# Editing a nanobody against a muconolactone isomerase domain-containing protein

The surface covered by the binder was largely helical, with hydrophobic side chains set among polar and charged ones, and it extended onto neighbouring loops. It belonged to a muconolactone isomerase domain-containing protein, of which the sequence below may be a single domain.

Target sequence: MKFLVIGHQTKAATEHRSQSNYLESSKEWVQTLKKNAKLESAYSFTDGGGLFIIDAASHEELTSILMSFPLSHLTKFSVQPLADFAATSDIIIEAIGGITDMHDHIFCK

Starting nanobody: QLQLVESGGGLVQAGGSMRLSCAASRNVRYLTMGWHRQAPGKQRELVAKILLTAPDYADSVKGRFTISRDNTKNTVYLQMNSLKVEDTAVYYCAAKDLKIQRDYWGQGTQVTVSS

Computed backbone of the complex, before any changes:
């Protein structure tokens, strides 16, 4: 299962992010999880914070991965589940087509 | 604050197998656990590490060594197969707390591979 995770800076995290050791630890965390196909992508926002695309087998595994992040105790995480674009689009097209065939004006455009 | 105690070292013939254990004095679930080794006259080198269930190996041991952990026992294992004479070293258990940037080391265990 894929998840978009956004890390938001707190005031305390800003103070700790200036330390090179935490940045090196975060790079190591990214590298190890990428090698094991648990982390697909990692990006920093140019104004602070960052994002991860995480592939976890469960919500519990996702929680464990996030709690292993070096600054996890100073980071506010937002989590969004991700689905395949094409597969999701096909589901929506099928559902809308059925509604349109029923002549339901509430659901027309 | 964290003690690491290695066991399982000793003498083994080339081509043989050996399992090292590292018992931790407390919960190490969120620490990066690992094994390093130091041969005589050489620098200490990383052999294997594990973050949660995600392992990483030095190229020289890939396919021969397997790192694993049992968090209910606070223990990390290194299964060493197809041992070579060049694997002879003192093996150190290590733990890295990425949140506080602290490293912990065991006292080491000797592994000797004879031809």
């Amino acid at each position: 299962m894929k998840f978009l995770v956004i890390g938001h800076q707190t005031k305390a995290a800003t103070e700790h992010r200036s330390q090179s050791n935490y940045l090196e630890s975060s790079k190591e965390w990214v590298q190890t999880l990428k090698k094991n196909a648990k982390l697909e992508s990692a990006y920093s926002f140019t104004d602070g914070g960052g994002l991860f695309i995480i592939d976890a087998a469960s919500h519990e595994e996702l929680t464990s991965i996030l709690m292993s992040f070096p600054l996890s105790h100073l980071t506010k995480f937002s989590v969004q589940p991700l689905a395949d674009f094409a597969a999701t689009s096909d589901i929506i097209i099928e559902a809308i087509g059925g509604i349109t065939d029923m002549h339901d004006h509430i659901f027309c455009k | 604050q964290l003690q690491l105690v290695e066991s399982g070292g000793g003498l083994v013939q080339a081509g043989g197998s050996m399992r090292l254990s590292c018992a931790a004095s407390r919960n190490v679930r969120y620490l990066t656990m690992g094994w390093h080794r130091q041969a005589p006259g050489k620098q200490r080198e990383l052999v294997a590490k594990i973050l949660l269930t995600a392992p990483d190996y030095a190229d020289s041991v890939k396919g021969r060594f397997t790192i694993s952990r049992d968090n209910t026992k606070n223990t990390v294992y290194l299964q060493m197969n197809s041992l070579k004479v060049e694997d002879t070293a003192v093996y150190y258990c290590a733990a890295k707390d990425l949140k506080i940037q602290r490293d912990y080391w065991g006292q080491g265990t000797q592994v000797t591979v004879s031809s």

All structures and effects on binding described here were predicted by computation, not measured. Residues are numbered sequentially along each chain, rather than by an antibody scheme, and all edits were in the binder.

Initially, the binder's CDR1 loop lay against target Ser64, Met67 and Ser68, while CDR2 placed leucines on target Trp29, Leu33 and Ile65. CDR3 reached the target around Tyr22 and Pro70. Binder Lys49 and Lys96 formed salt bridges with target Glu28.

## Gln101Gly

Gln101Gly, in CDR3, ranked about level with the starting design, which remained the running best. Glutamine had rested against target Asn21 and Tyr22 and hydrogen-bonded to Ser25. Glycine made no lasting contact, suggesting that those interactions contributed little overall.

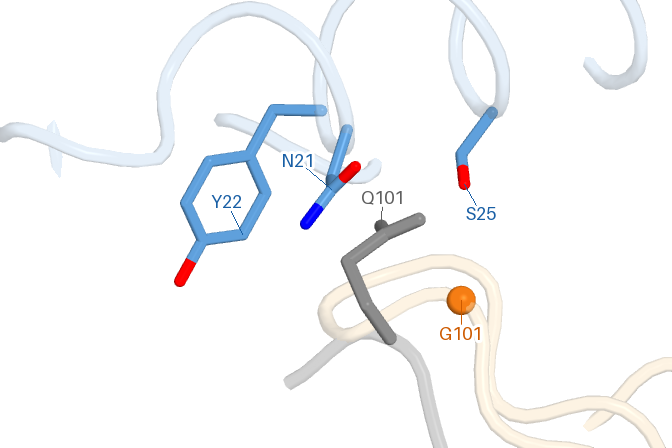
Gln101Gly is shown with the old side chain in gray, the new residue in orange, and target Asn21, Tyr22 and Ser25 in blue. Each close-up shows one of several predicted models, with close polar atoms joined by dashes; only those that persist from model to model count as bonds in the text.

## Ala54Phe

With Ala54Phe, in CDR2, the modelled interface improved, and the variant became the running best. Alanine had reached only target Asn36, whereas phenylalanine also met Leu33, Lys38, Glu61 and Ile65. The ring probably filled space between hydrophobic residues and the aliphatic stems of charged ones.

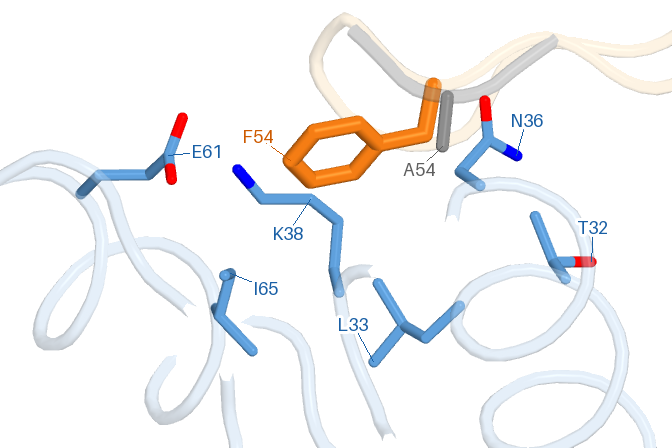
Ala54Phe is shown among target Leu33, Asn36, Lys38, Glu61 and Ile65.

## Tyr30Phe

The CDR1 edit Tyr30Phe scored above the running best and was carried forward. The ring stayed against target Met67 and Ser68 and now also touched Ser64, to which binder Arg29 gained a hydrogen bond. Removing the hydroxyl may have let the loop settle more snugly on the helix.

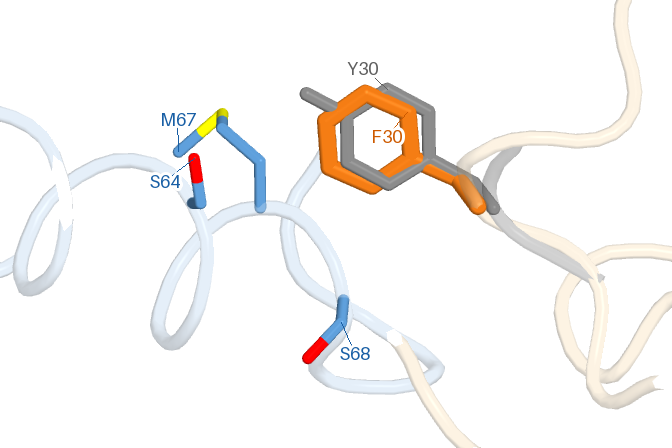
Tyr30Phe appears beside target Ser64, Met67 and Ser68.

## Asp56Leu and Lys99His

Combining Asp56Leu in CDR2 with Lys99His in CDR3 left the ranking essentially unchanged, so the running best stood. Leucine exchanged a salt bridge with target Lys35 for packing along Gln31, Thr32 and Lys35, while binder Lys62 came near the like charge of that target lysine. Histidine preserved the hydrogen bonds to target Tyr22, Met67 and Ser72, adding a bond to the Phe69 backbone and contact with Pro70. Gains and losses may have cancelled.

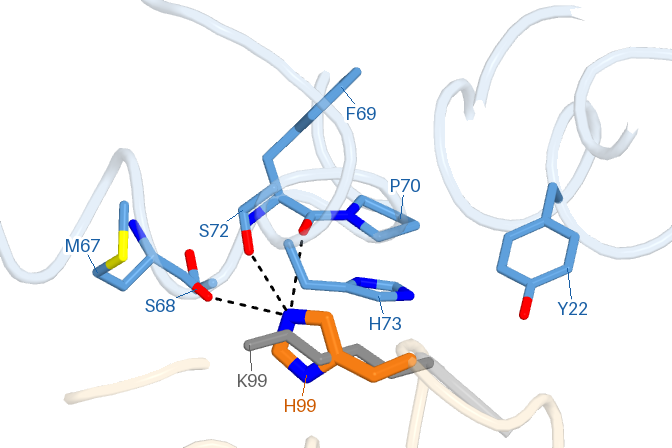
Lys99His is drawn with target Tyr22, Met67, Phe69, Pro70, Ser72 and His73.

## Thr32Leu, Asp56Leu, Lys99His and Gln101Gly

A variant joining Thr32Leu in CDR1 to Asp56Leu, Lys99His and Gln101Gly ranked better, and all four edits entered the running best. Where threonine had made no persistent contact, binder Leu32 leaned on target Glu28. Binder Leu56 again traded the salt bridge for packing, here on target Gln31 and Lys35. Binder His99 lay against target Pro70 and hydrogen-bonded to the backbone of Met67, Phe69 and Leu71, while the Gly101 backbone bonded to target Asn21. Binder Lys49 also gained a hydrogen bond to target Gln31.

Thr32Leu was the only previously untried edit, but it was never tested alone, so the benefit may have depended on the combination.

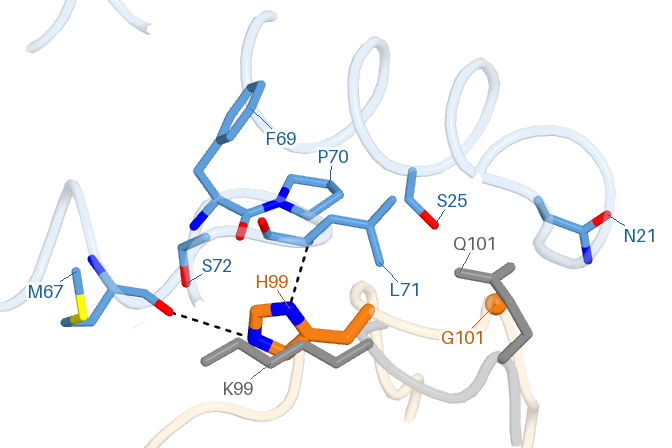
Lys99His and Gln101Gly are shown with target Asn21, Ser25, Met67, Phe69, Pro70 and Leu71.

## Phe54Ile

Predicted binding was far weaker with Phe54Ile in CDR2, and the edit was dropped. Isoleucine retained target Leu33, Asn36 and Lys38 but no longer reached Glu61 or Ile65. Hydrophobicity alone seemed insufficient without the ring's span from one helix to the other.

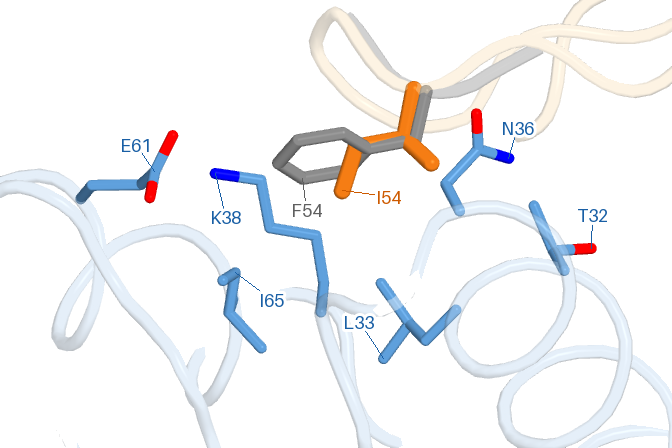
Phe54Ile appears among target Leu33, Asn36, Lys38, Glu61 and Ile65.

## His99Met

His99Met, in CDR3, scored below the running best. Methionine lay against target His73, giving up histidine's contact with Pro70 and its hydrogen bonds to the target backbone. A side chain with no hydrogen-bond donor was probably a poor match for this loop's exposed main chain.

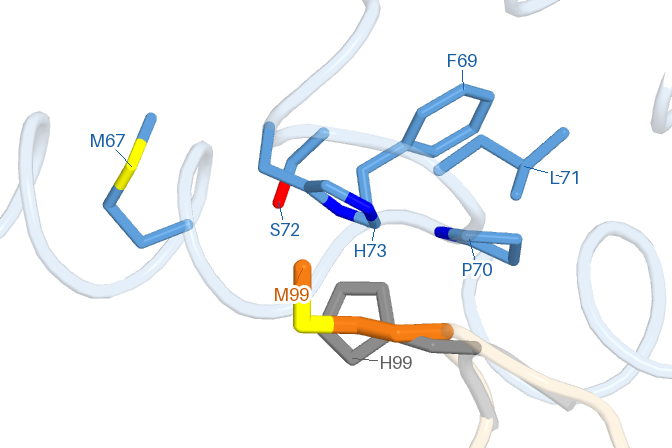
His99Met is drawn beside target Met67, Phe69, Pro70, Leu71 and His73.

## Lys96His

The modelled interface deteriorated sharply with the CDR3 edit Lys96His. Lysine had rested against target Glu28 and formed a salt bridge with it, whereas histidine hydrogen-bonded to Ser25. Binder Leu98 also lost its backbone bond to target Ser25 and its contact with Trp29. Being shorter and mostly uncharged, histidine presumably could not replace lysine as the glutamate's partner.

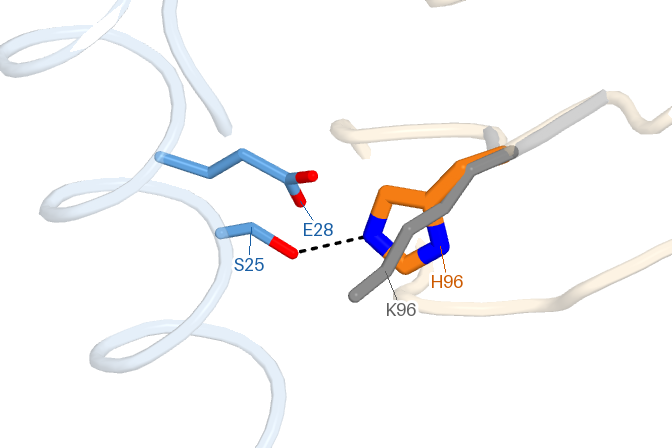
Lys96His is shown with target Ser25 and Glu28.

## Leu51His

The Leu51His variant, edited in CDR2, ranked far worse than the running best. Leucine had nestled against target Trp29, Thr32 and Leu33. Histidine could not be placed reliably, so its contacts were unknown, although a polar ring would plausibly be costly to bury on this largely hydrophobic patch.

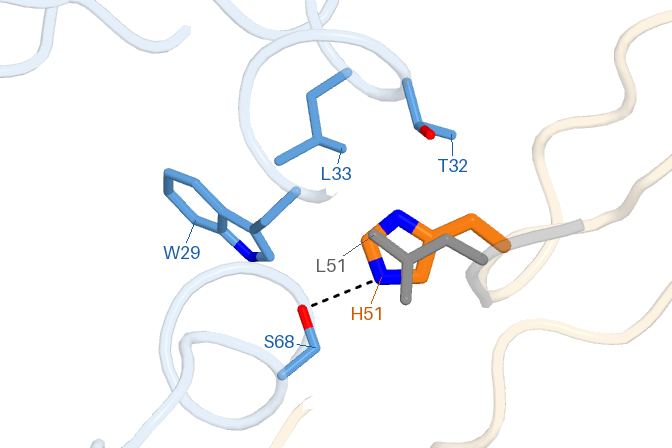
Leu51His appears with target Trp29, Thr32, Leu33 and Ser68.

## His99Ser

His99Ser in CDR3 gave weaker predicted binding. Serine only grazed target Pro70 and Leu71, without histidine's bonds to the target backbone, and binder Leu98 lost contact with target Trp29. Serine can donate a hydrogen bond but was probably too short to do so here.

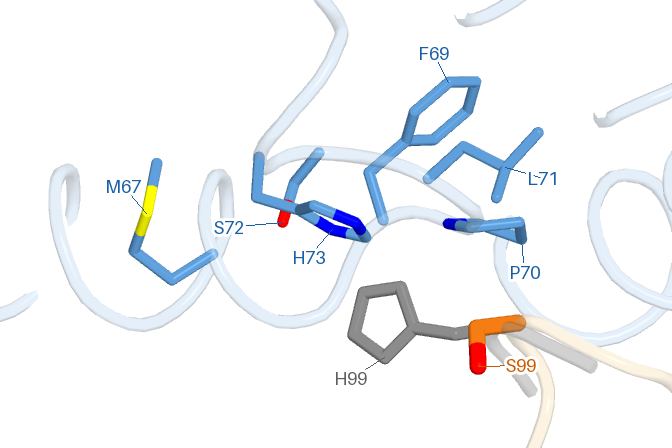
His99Ser is drawn near target Met67, Phe69, Pro70 and Leu71.

## Pro55Thr

Pro55Thr, in CDR2, scored far below the running best. The backbone hydrogen bond to target Asn36 survived, but binder Leu51 lost contact with target Leu33. The edited residue's own contacts did not explain the decline; proline's ring may have held the loop in a favorable shape.

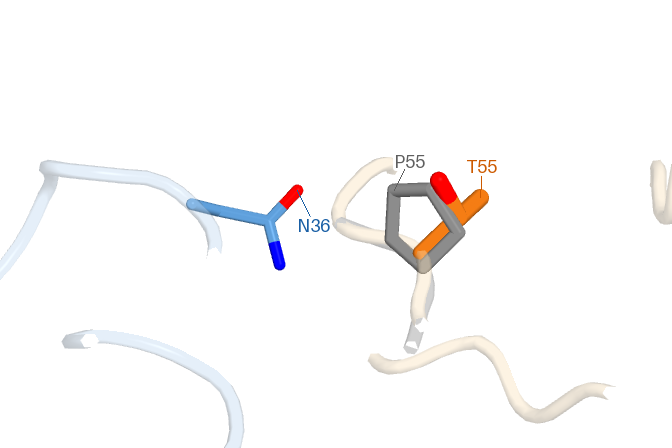
Pro55Thr is shown beside target Asn36.

## Pro55Ser

At the same position, Pro55Ser also ranked far worse. Again the bond to target Asn36 persisted while neighbours suffered: binder Leu51 parted from target Trp29 and Leu33, and binder Leu56 from target Gln31. This strengthened the inference that proline helped organize CDR2.

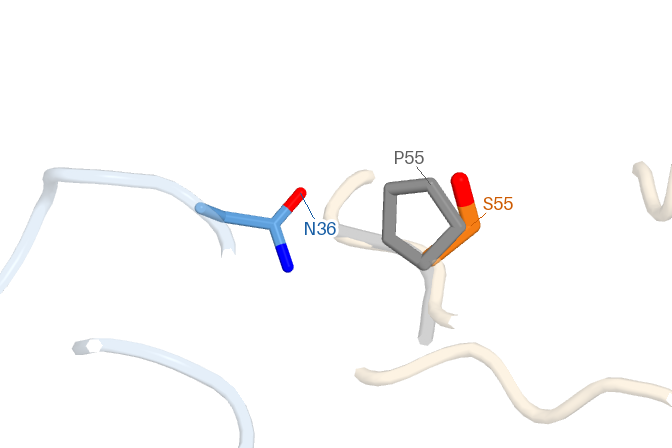
Pro55Ser appears next to target Asn36.

## Leu98Gln and His99Leu

With Leu98Gln and His99Leu together in CDR3, the modelled interface deteriorated. Glutamine touched target Ser25 and Pro70 but lacked the Trp29 contact and the backbone bond to Ser25. The new leucine, like methionine earlier, met target His73 without hydrogen-bonding to the loop. Either edit, or both, could have been responsible.

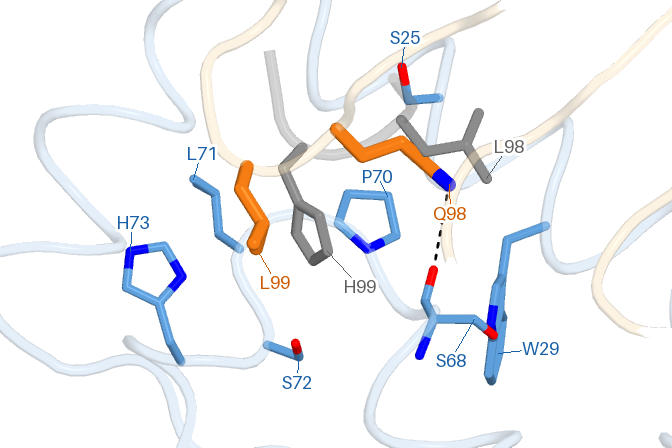
Leu98Gln and His99Leu are drawn with target Ser25, Trp29, Pro70 and His73.

## Leu98Phe and Gly101Lys

The CDR3 pair Leu98Phe and Gly101Lys scored below the running best. Phenylalanine met target Pro70 instead of Trp29 and lost the backbone bond to Ser25. Lysine replaced glycine's bond to target Asn21 with packing on Asn21 and Tyr22 and a hydrogen bond to Gln19. The new contacts apparently did not offset the losses, though the edits' effects could not be separated.

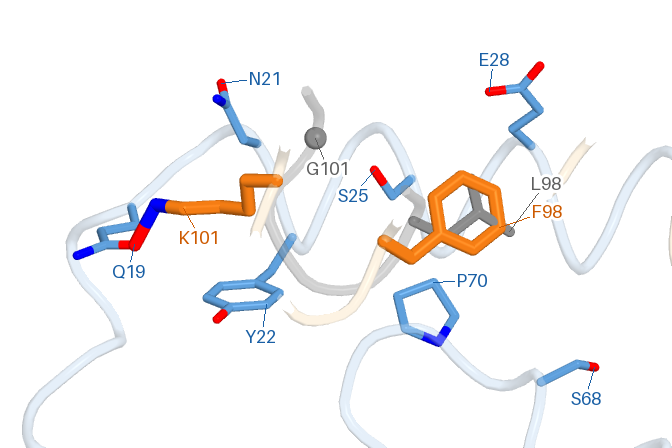
Leu98Phe and Gly101Lys are shown with target Gln19, Asn21, Tyr22, Ser25 and Pro70.

## Leu98Ile

Predicted binding was weaker with the single CDR3 edit Leu98Ile. Isoleucine left target Ser25 and Trp29 for Pro70 and a main-chain hydrogen bond with Leu71. Binder His99 gained a bond to target His73 but lost those to Met67 and Phe69. Since the isomers are similar in size, branching near the backbone may have repositioned the loop.

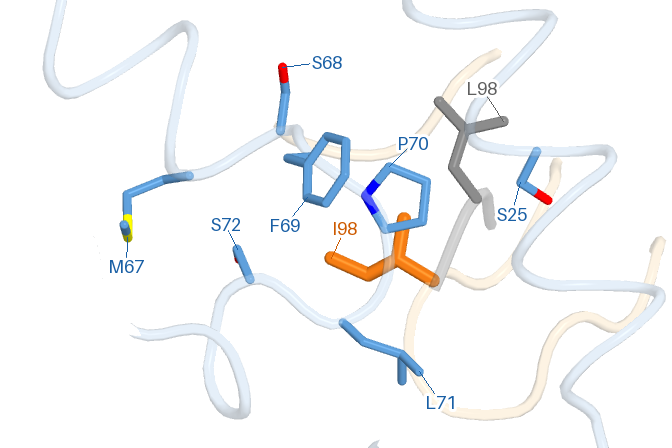
Leu98Ile appears with target Ser25, Met67, Phe69, Pro70 and Leu71.

## Phe54Gln and Gly101Ser

Phe54Gln in CDR2, combined with Gly101Ser in CDR3, ranked far worse. Glutamine kept target Asn36 and Lys38 but lost Leu33, Glu61 and Ile65. Serine touched target Asn21 and hydrogen-bonded to Ser25, in place of glycine's backbone bond. Loss of the ring was a plausible cause, given Phe54Ile, but this variant did not isolate it.

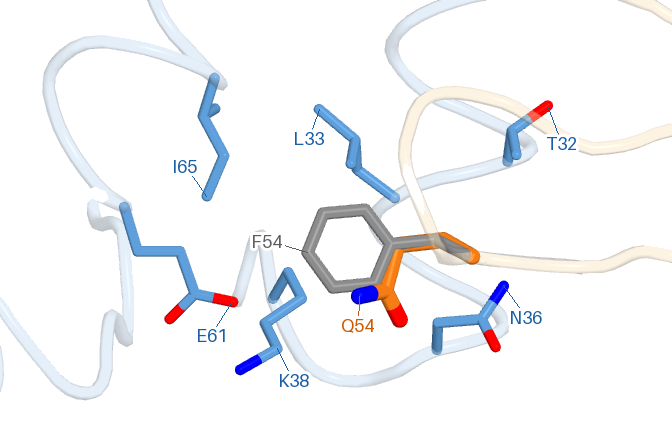
Phe54Gln is drawn among target Leu33, Asn36, Lys38, Glu61 and Ile65.

## Ile100Leu and Asp103Thr

The variant carrying Ile100Leu and Asp103Thr, both in CDR3, scored above the running best and replaced it. Binder residue 100 only brushed target Asn21 before and after, and residue 103 made no lasting contact in either form. Binder Lys96 stopped packing against target Glu28 but kept its salt bridge. The contacts did not explain the improvement.

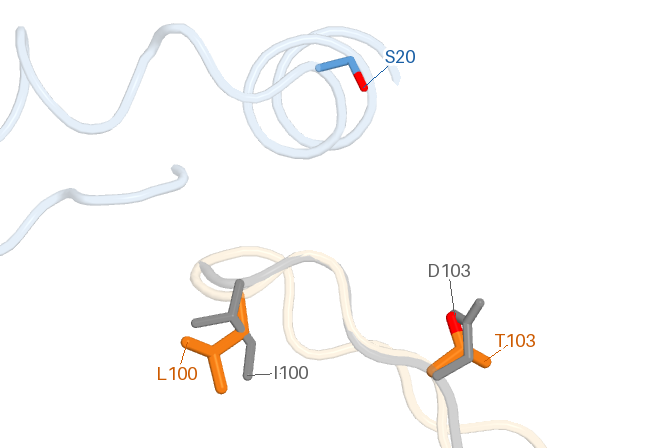
Ile100Leu and Asp103Thr are shown with target Ser20.

## The accumulated edits

This last variant was the best overall, carrying Tyr30Phe, Thr32Leu, Ala54Phe, Asp56Leu, Lys99His, Ile100Leu, Gln101Gly and Asp103Thr. It ranked far better than the starting design, and its interface was predicted with moderate confidence.

Final nanobody: QLQLVESGGGLVQAGGSMRLSCAASRNVRFLLMGWHRQAPGKQRELVAKILLTFPLYADSVKGRFTISRDNTKNTVYLQMNSLKVEDTAVYYCAAKDLHLGRTYWGQGTQVTVSS

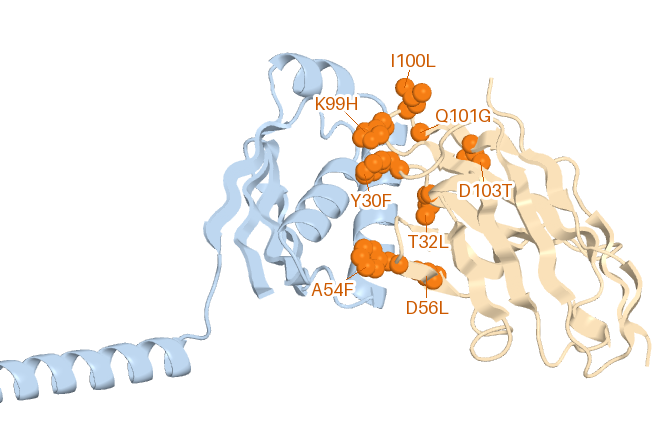
The final complex is shown with the target in pale blue, the binder in pale orange, and side chains that differ from the start as orange spheres.

## What the predictions favored

The predictions favored a hydrophobic CDR2 against the target's helices: binder Leu51 on target Trp29 and Leu33, Phe54 reaching from target Leu33 to Ile65, and Pro55 apparently bracing the loop. In CDR1, phenylalanine was preferred to tyrosine at position 30. In CDR3, they favored the long, positive Lys96 opposite target Glu28, Leu98 against target Ser25 and Trp29, and a donor at position 99 long enough to reach the target backbone, as histidine and lysine were. The retained edits at binder positions 32, 56, 99, 100, 101 and 103 were supported only as parts of combinations.

The changes to avoid, by these predictions, were a smaller side chain at binder position 54, histidine at 51 or 96, loss of Pro55, even a conservative replacement of Leu98, and a short or nonpolar side chain at 99.